The starting design is an antibody Fv, made of a VH and a VL chain, set against a bulb-type lectin domain-containing protein from Pseudomonadota. No experiment stands behind the structures or binding outcomes here; all are computed predictions.

Target sequence: MGYDVHITRKENWFDKCGPAIALDEWKALTQSDPHMRLDGYASAVVGDGHVLRIDSAGLAVWTAYTGGGGSDCNAWFDFRQGNVVVKNPDGEILRKMWQLAQLLEAKVQGDECEVYGADGHVIL

Starting design: VH: QVQLQQSAAELARPGASVKMSCKASGYELTNYRMHWIKQRPGQGLEWIGYIQPNSGYAEYNQKFRDKTTLTADKSSSTAYMQLSSLTSEDSAVYYCAREEKESESFDYWGQGTLVTVSA VL: QAVVTQESALTTSPGETVTLTCRSSTGVVGGGHDVNWVQEKPDHLFTGLIGGTTNRAPGVPARFSGSLIGDKAALTITGAQTEDEAIYFCALDLIRVRVFGGGTKLTVL

Modelled complex:
Amino acid sequence: MGYDVHITRKENWFDKCGPAIALDEWKALTQSDPHMRLDGYASAVVGDGHVLRIDSAGLAVWTAYTGGGGSDCNAWFDFRQGNVVVKNPDGEILRKMWQLAQLLEAKVQGDECEVYGADGHVIL
Amino acid sequence: QVQLQQSAAELARPGASVKMSCKASGYELTNYRMHWIKQRPGQGLEWIGYIQPNSGYAEYNQKFRDKTTLTADKSSSTAYMQLSSLTSEDSAVYYCAREEKESESFDYWGQGTLVTVSA
Amino acid sequence: QAVVTQESALTTSPGETVTLTCRSSTGVVGGGHDVNWVQEKPDHLFTGLIGGTTNRAPGVPARFSGSLIGDKAALTITGAQTEDEAIYFCALDLIRVRVFGGGTKLTVL
Repeated sequence: MGYDVHITRKENWFDKCGPAIALDEWKALTQSDPHMRLDGYASAVVGDGHVLRIDSAGLAVWTAYTGGGGSDCNAWFDFRQGNVVVKNPDGEILRKMWQLAQLLEAKVQGDECEVYGADGHVIL
Repeated sequence: QVQLQQSAAELARPGASVKMSCKASGYELTNYRMHWIKQRPGQGLEWIGYIQPNSGYAEYNQKFRDKTTLTADKSSSTAYMQLSSLTSEDSAVYYCAREEKESESFDYWGQGTLVTVSA
Repeated sequence: QAVVTQESALTTSPGETVTLTCRSSTGVVGGGHDVNWVQEKPDHLFTGLIGGTTNRAPGVPARFSGSLIGDKAALTITGAQTEDEAIYFCALDLIRVRVFGGGTKLTVL
């Protein structure tokens, strides 16, 4: 399990050109799923008590994620540059990513361009 | 085995730019994220960002986004960090560190590059 | 910025078990936020110990372990050795923000 995994329509997720997932498509998909919550931002307390808010219009949480036995973990799906990105997904999240990818006519591709199938394993 | 060899110390004036290097040996540079970390004298560590050498994708701490540029050259197995518009607050030691894939640790660090910004 | 808090200093003796902790001002550590532990020895010699909150880096002695205790991340050294005298930093991945703690100076007497 490496770094990041991407839901992408592009041949390679890092391509500057190619078909992109629209932000509104992603939002609509998350809103149609009763187990997705669209947050749209992250925040942190900085120096002398000020709050830093980092807007990410497509930042969503998969609320049905079990986290390997009931831990209070969140599975964040972050919209970036026409892709949806998850950091260090486990098999449960990879299976969810594949399901979402089918609905988006996209694929699930890791940082090193490996492609994931329906069971959360690399194809081939 | 794995080594990260960083370039020599830099002495620069305010407003200038510096570009430092981190040469990887003992492993394939393109297979691992390379992080950059700042340490000011007597202070802790600040995360600057990382680059994925295989794709050229870089992610930055917002604090450093306008200050830094991360690049990599696959053919020379070298990662680079450029600092622009230097001020005295940029005087620090800068480290490169590899992110190991399985443990996700910062397992190997370079020896650091000292940057001194002096009028 | 988020504040990541560590003990400033701890003292232990060879053979004892010591636990260093790491917490965030923004909430519960470990709830989807990966934790790294890094050792600094004199002359800025940095070595990674733990990533992904619990995963020991290759070659790191088994006496080092990472865990969650309550709302904190922890680095435990089981059977401390004199060579473990160092500064220990944690780093938290707080979604789009990666933050180091101030470091804990561990003295082994």

Numbering runs sequentially along each chain. Binder residues carry VH or VL, and all others belong to the target.

VH Arg33 forms salt bridges with Asp4 and Asp111, VH Glu59 with Arg80, and VH Lys101 with Glu112. VH Gln52 and VH Tyr57 rest against Trp13, VH Ser55 meets Phe14, and VH Glu104 hydrogen-bonds to Asn88. In CDR-L3, VL Asp93 pairs with Lys87, VL Ile95 lies against Trp76, and VL Arg96 pairs with Asp78. This is our first baseline, the best design so far, against which a variant is judged.

VL Arg96, besides pairing with Asp78, touches Ile54, hydrogen-bonds to Ser56 and sits near the like charge of Arg80. How should we expect VL p.Arg96His to compare with the baseline?

Result: Binding is likely impaired, and the baseline stays. The variant cannot be placed reliably on the target. Histidine is shorter and mostly neutral, but we cannot tell whether the trouble is lost contacts or a poor fit of its ring.

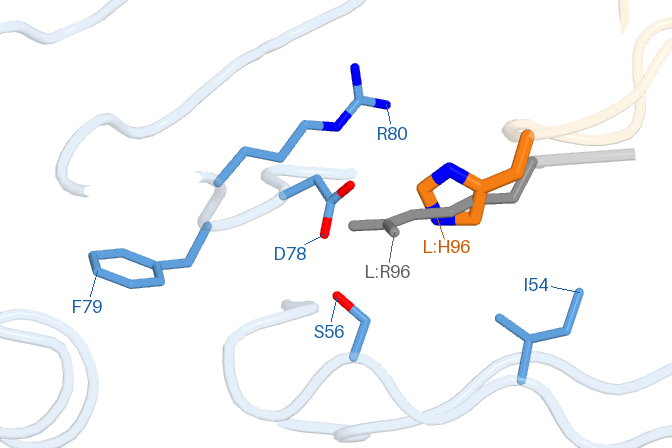
VL p.Arg96His laid onto the earlier pose, with the old side chain in gray, the new one in orange, and target Ile54, Ser56, Asp78 and Arg80 in blue. Dashes in these pictures mark polar contacts in a single prediction; the discussion ignores those that don't recur across predictions.

VH Arg33, in CDR-H1, bridges the acidic Asp4 and Asp111. What does VH p.Arg33Lys do to binding?

Result: Nothing notable; predicted binding holds steady, and the edit is not kept. Lysine retains the salt bridge to Asp111, gives up Asp4 and hydrogen-bonds to the Gly2 backbone. Elsewhere, VH His35 gains contact with Met1, and VL Arg98 is no longer close to Lys87. The gains and the loss may roughly cancel.

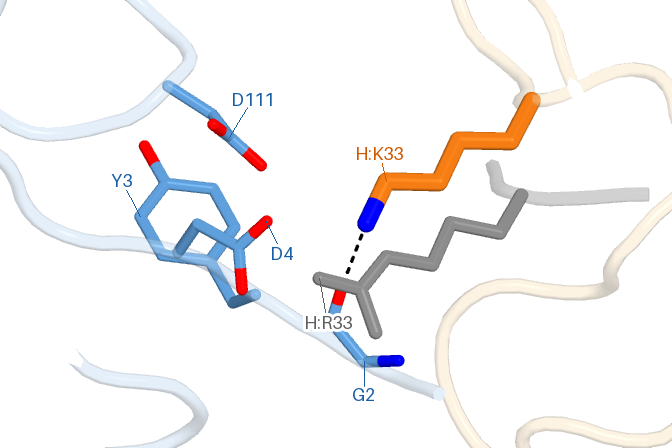
VH p.Arg33Lys with target Gly2, Tyr3, Asp4 and Asp111.

VH Gln52, in CDR-H2, lies against Trp13. Could VH p.Gln52Phe strengthen the binder's hold on the target?

Result: No, it is predicted to reduce binding, so glutamine stays. No dependable pose emerges to explain why. Aromatic rings can stack, but a rigid phenyl group may not fit where a flexible, polar amide does.

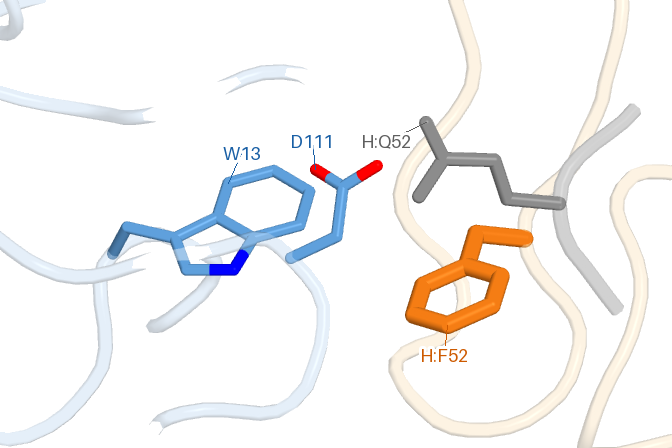
VH p.Gln52Phe beside target Trp13 and Asp111.

In the same loop, VH Tyr50 only grazes Asp4. What is the expected outcome of VH p.Tyr50Phe?

Result: Probably diminished binding, and the baseline is unchanged. The modelled placement is too uncertain to give new contacts. Since the edit removes only a hydroxyl, that group may suit the polar surroundings of Asp4 or support the binder's own structure.

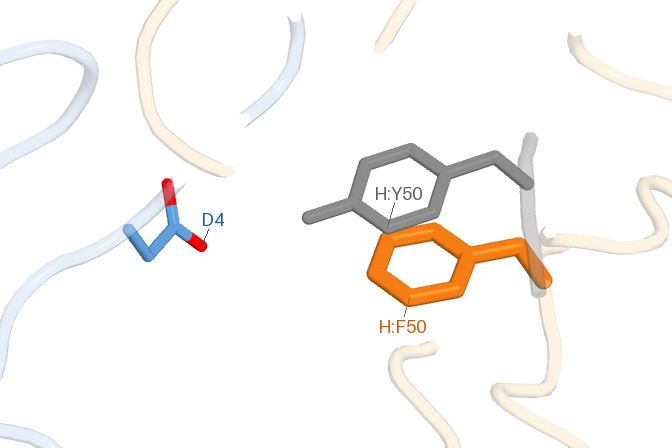
VH p.Tyr50Phe near target Asp4.

VL Gly31, in CDR-L1, brushes Asp72, Cys73, Asn74 and Trp76. Is VL p.Gly31Ile likely to hurt the interaction?

Result: No, it is predicted to help, and this variant becomes the baseline. Isoleucine itself only skims Asn74, but the binder shifts and VH Gln52 comes against Asp111. The local contacts do not explain the gain; replacing flexible glycine with a branched residue may act through the shape of the loop.

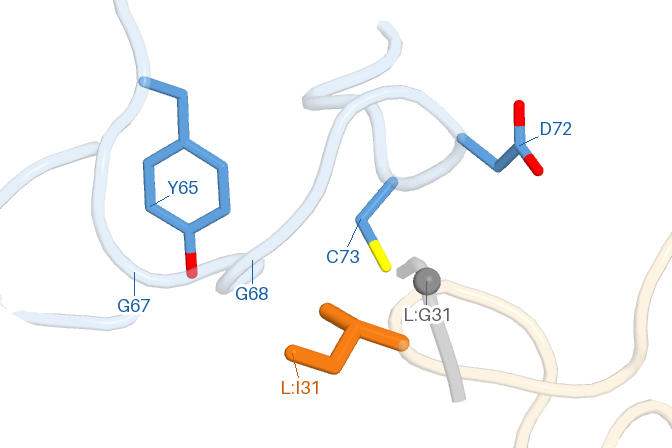
VL p.Gly31Ile with target Tyr65, Gly67, Gly68, Asp72 and Cys73.

VH Glu100, in CDR-H3, lightly touches Tyr3. VL Arg96 now bonds to Ser56, Asp78 and the Phe79 backbone while still near Arg80, and VL Arg98 sits near the similarly positive Lys87. How should VH p.Glu100Trp/VL p.Arg96Asn/VL p.Arg98Gln compare with the baseline?

Result: Predicted binding improves, and all three edits enter the baseline. VH Trp100 has no lasting target contact. VL Asn96 hydrogen-bonds to the Met1 backbone and rests against Arg80, while VL Gln98 just reaches Met1.

The pose shifts too. VH Arg33 bonds to the Gly2 backbone, VH Tyr57 meets Gln81, and the VH Ala58 backbone bonds to Gln81. In exchange, VH Arg33 leaves Tyr3, VH Gln52 leaves Asp111, and VH Glu59 loses its salt bridge to Arg80. Less positive charge facing Arg80 and Lys87 is a plausible benefit, but no single edit can take the credit.

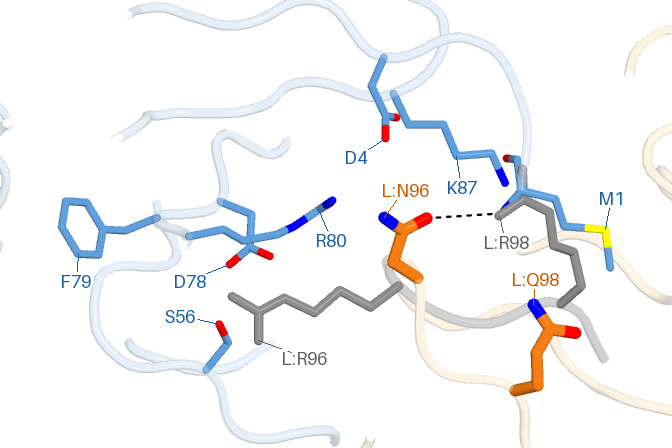
VL p.Arg96Asn/VL p.Arg98Gln with target Met1, Ser56, Asp78, Arg80 and Lys87.

VL Asn96 now touches Arg80 and the Met1 backbone. What does restoring the arginine alone, VL p.Asn96Arg, do to binding?

Result: Computed binding stays about level, and asparagine remains. Arginine recovers its bonds to Ser56, Asp78 and the Phe79 backbone, and VH Glu104 bonds to Asn88. Repulsion from Arg80 and the lost Met1 bond may offset these gains. This suggests that the edit at VL position 96 did not by itself drive the preceding improvement.

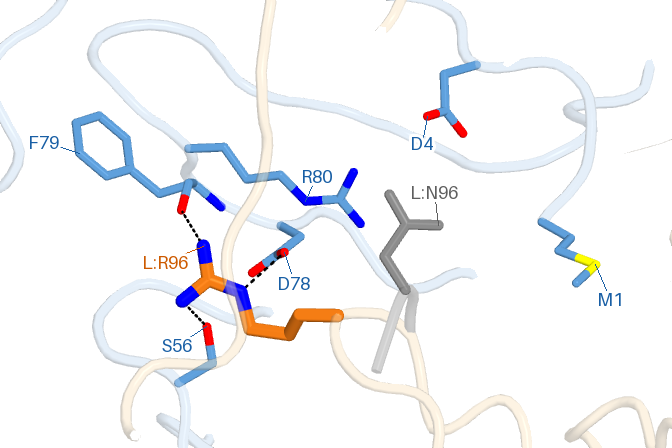
VL p.Asn96Arg with target Met1, Ser56, Asp78, Phe79 and Arg80.

VH Glu59, in CDR-H2, now makes only glancing contact with Arg80 and Gln81. Could VH p.Glu59Lys boost binding?

Result: No, predicted binding falls sharply, and the edit is dropped. Lysine forms a salt bridge with Asp78 but brings its charge close to Arg80. The pose moves, VH Glu104 bonds to Asn88, and VH Ala58 loses its bond to Gln81. The new salt bridge apparently cannot pay for the repulsion and rearrangement.

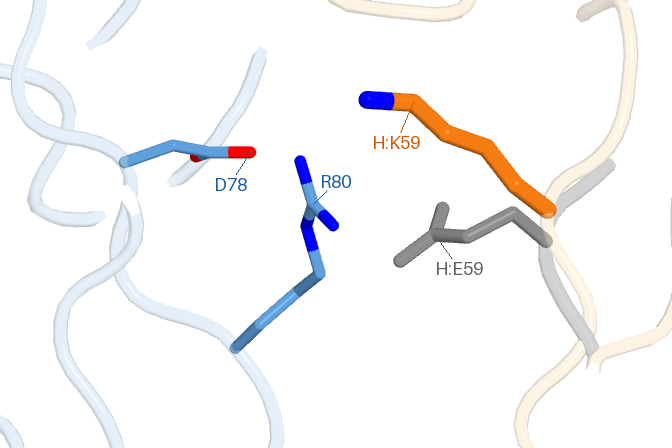
VH p.Glu59Lys with target Asp78 and Arg80, the old binder laid onto the new pose.

VL Ile95, in CDR-L3, nestles against Leu59, Trp76 and Asp78. What outcome do we expect from VL p.Ile95His?

Result: Probably weaker binding, so isoleucine stays. Histidine still meets Leu59 and Trp76 and adds a backbone hydrogen bond to Arg80, but contact with Asp78 goes, as does the bond from VH Ala58 to Gln81. This largely nonpolar patch seems to prefer a branched hydrocarbon to a polar ring.

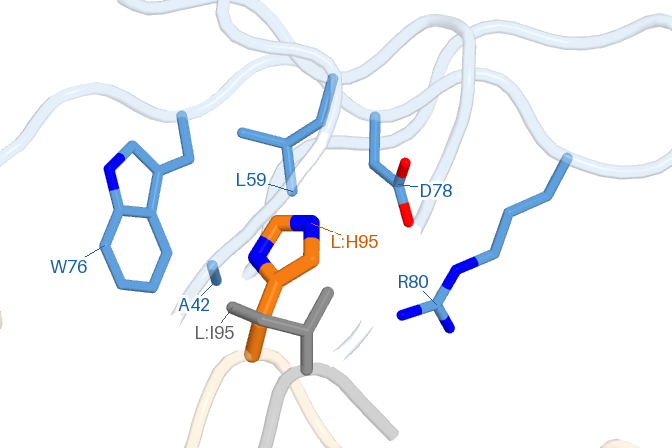
VL p.Ile95His among target Ala42, Leu59, Trp76, Asp78 and Arg80.

Its neighbour VL Leu94 lies against the strand residues Leu52 and Ile54. Is VL p.Leu94Gly likely to harm the interaction?

Result: Yes, the predicted loss is large, and the baseline stands. Glycine leaves that patch and only brushes Lys87. The binder shifts, with VL Asp93 meeting Met1 and VH Ala58 losing its bond to Gln81. Removing the side chain probably costs hydrophobic packing and may also loosen the loop.

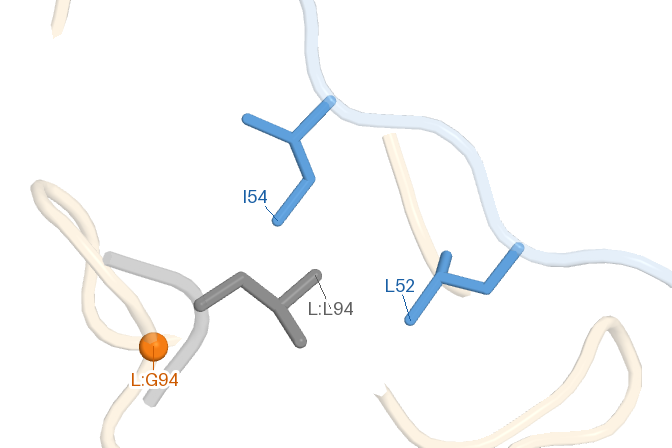
VL p.Leu94Gly with target Leu52 and Ile54.

VH Glu99, in CDR-H3, rests against Met1 and hydrogen-bonds to the Gly2 backbone. Where should VH p.Glu99Asp stand relative to the baseline?

Result: Binding is predicted to be severely impaired, and glutamate is retained. There is no trustworthy pose to inspect. Aspartate keeps the charge but is one methylene shorter, so reach toward the start of the target chain may be what matters.

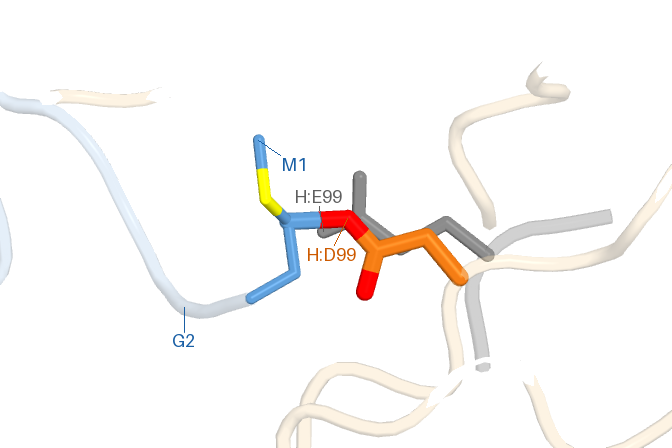
VH p.Glu99Asp with target Met1 and Gly2.

Return to VL Leu94 and its contacts with Leu52 and Ile54. What does VL p.Leu94Ala do to binding?

Result: It weakens predicted binding and is not kept. Alanine only just reaches Ile54. The loss is milder than with glycine, consistent with a methyl group preserving some contact and backbone restraint while falling short of leucine's coverage.

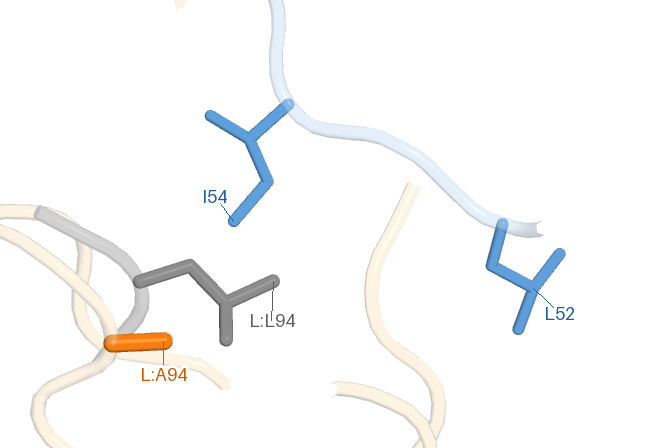
VL p.Leu94Ala with target Leu52 and Ile54.

VH His35, in CDR-H1, sits against Met1. Could VH p.His35Val tighten binding?

Result: No, it is expected to reduce binding greatly, so histidine stays. Valine makes no consistent target contact, and the pose shifts. VH Arg33 and VH Glu99 lose their bonds to the Gly2 backbone, and VH Phe106 leaves Met1, although VL Asp34 gains a bond to Asn88 and VL Asp93 meets Lys87. Histidine appears to help organize the whole site that receives Met1 and Gly2.

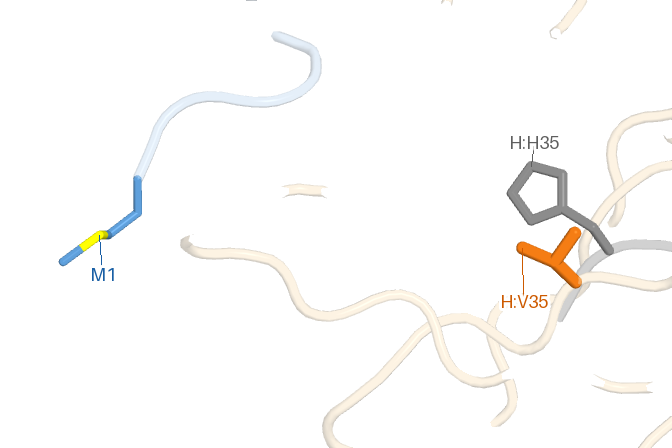
VH p.His35Val beside target Met1.

VL Gly32, in CDR-L1, has no persistent contact with the target. What is the expected outcome of VL p.Gly32Pro?

Result: Probably much improved binding, and this variant becomes the baseline. Proline only grazes Asn74 and Trp76, too little to explain so large a predicted gain. Its ring restricts the backbone and may hold the loop in a shape suited to binding.

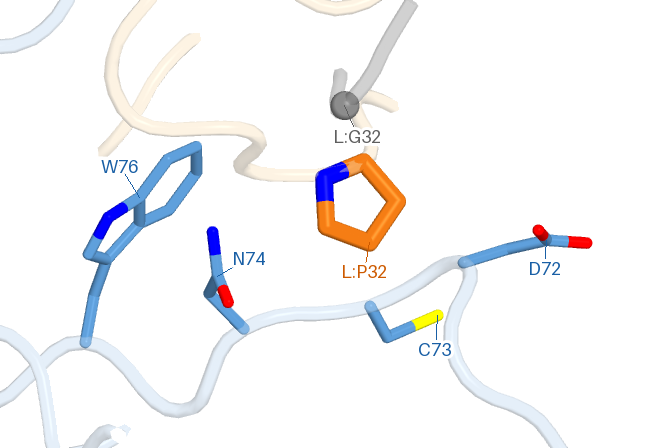
VL p.Gly32Pro with target Asp72, Cys73, Asn74 and Trp76.

In this baseline, VL Asn96 rests against Arg80. Is VL p.Asn96Arg likely to hurt the interaction here?

Result: Yes, predicted binding suffers badly, and asparagine is kept. Arginine again pairs with Asp78 and bonds to the Phe79 backbone, close to the like charge of Arg80. This time it makes no bond to Ser56, and VH Tyr57, VH Ala58 and VH Glu59 all lose their contacts with Gln81. An edit that was neutral before the proline arrived is now costly, perhaps because accommodating it pulls CDR-H2 off Gln81.

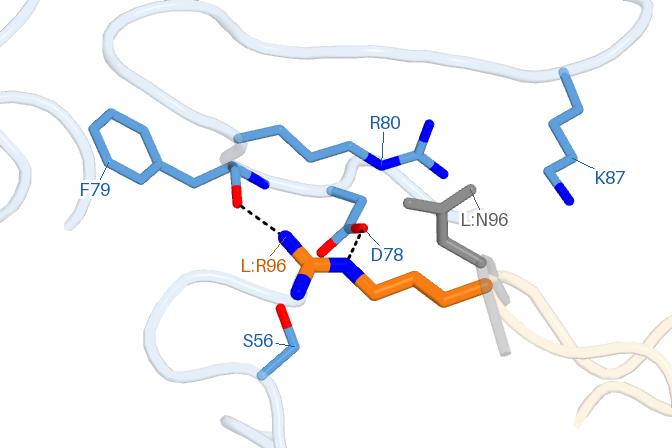
VL p.Asn96Arg with target Ser56, Asp78, Phe79, Arg80 and Lys87.

The best design overall therefore carries VH p.Glu100Trp/VL p.Gly31Ile/VL p.Gly32Pro/VL p.Arg96Asn/VL p.Arg98Gln. It is predicted to bind far better than the start, and its interface is modelled with confidence.

Final design: VH: QVQLQQSAAELARPGASVKMSCKASGYELTNYRMHWIKQRPGQGLEWIGYIQPNSGYAEYNQKFRDKTTLTADKSSSTAYMQLSSLTSEDSAVYYCAREWKESESFDYWGQGTLVTVSA VL: QAVVTQESALTTSPGETVTLTCRSSTGVVGIPHDVNWVQEKPDHLFTGLIGGTTNRAPGVPARFSGSLIGDKAALTITGAQTEDEAIYFCALDLINVQVFGGGTKLTVL

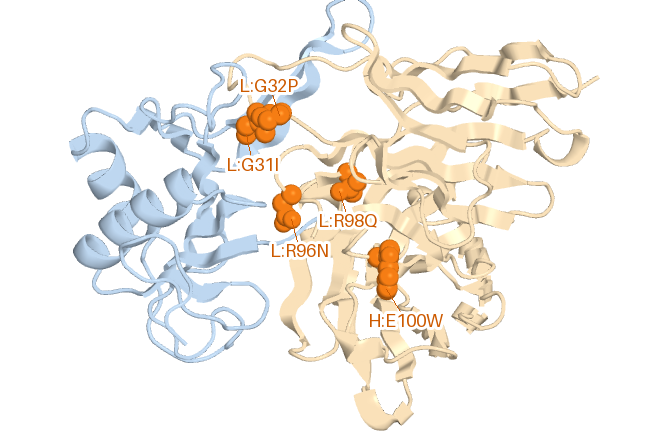
The whole final complex, with the target in pale blue, the binder in pale orange, and side chains that differ from the start as orange spheres.

So what does this target want from a binder? Around Met1 and Gly2, the predictions favor histidine at VH 35 and the full length of glutamate at VH 99, with VH Phe106 alongside. A positive side chain at VH 33 faces Asp111, and arginine and lysine serve about equally where they are compared. CDR-H2 covers Trp13, Phe14 and Gln81, and does better with VH Tyr50 and VH Gln52 than with phenylalanine at either place.

On the light chain, the predictions favor substantial aliphatic side chains: VL Leu94 against Leu52 and Ile54, and VL Ile95 against Leu59 and Trp76. They also favor VL Ile31 and VL Pro32 over glycines, despite little direct contact. Neutral asparagine is the safer choice at VL 96, while VH Trp100 and VL Gln98 are supported only as part of a combined change.

The predictions argue against shortening the side chains that reach Met1 or Leu52 and Ile54, placing a polar ring at VL 95, and disturbing the contacts with Gln81. They also give no reward for adding a positive charge to pair with Asp78, probably because Arg80 lies right beside it.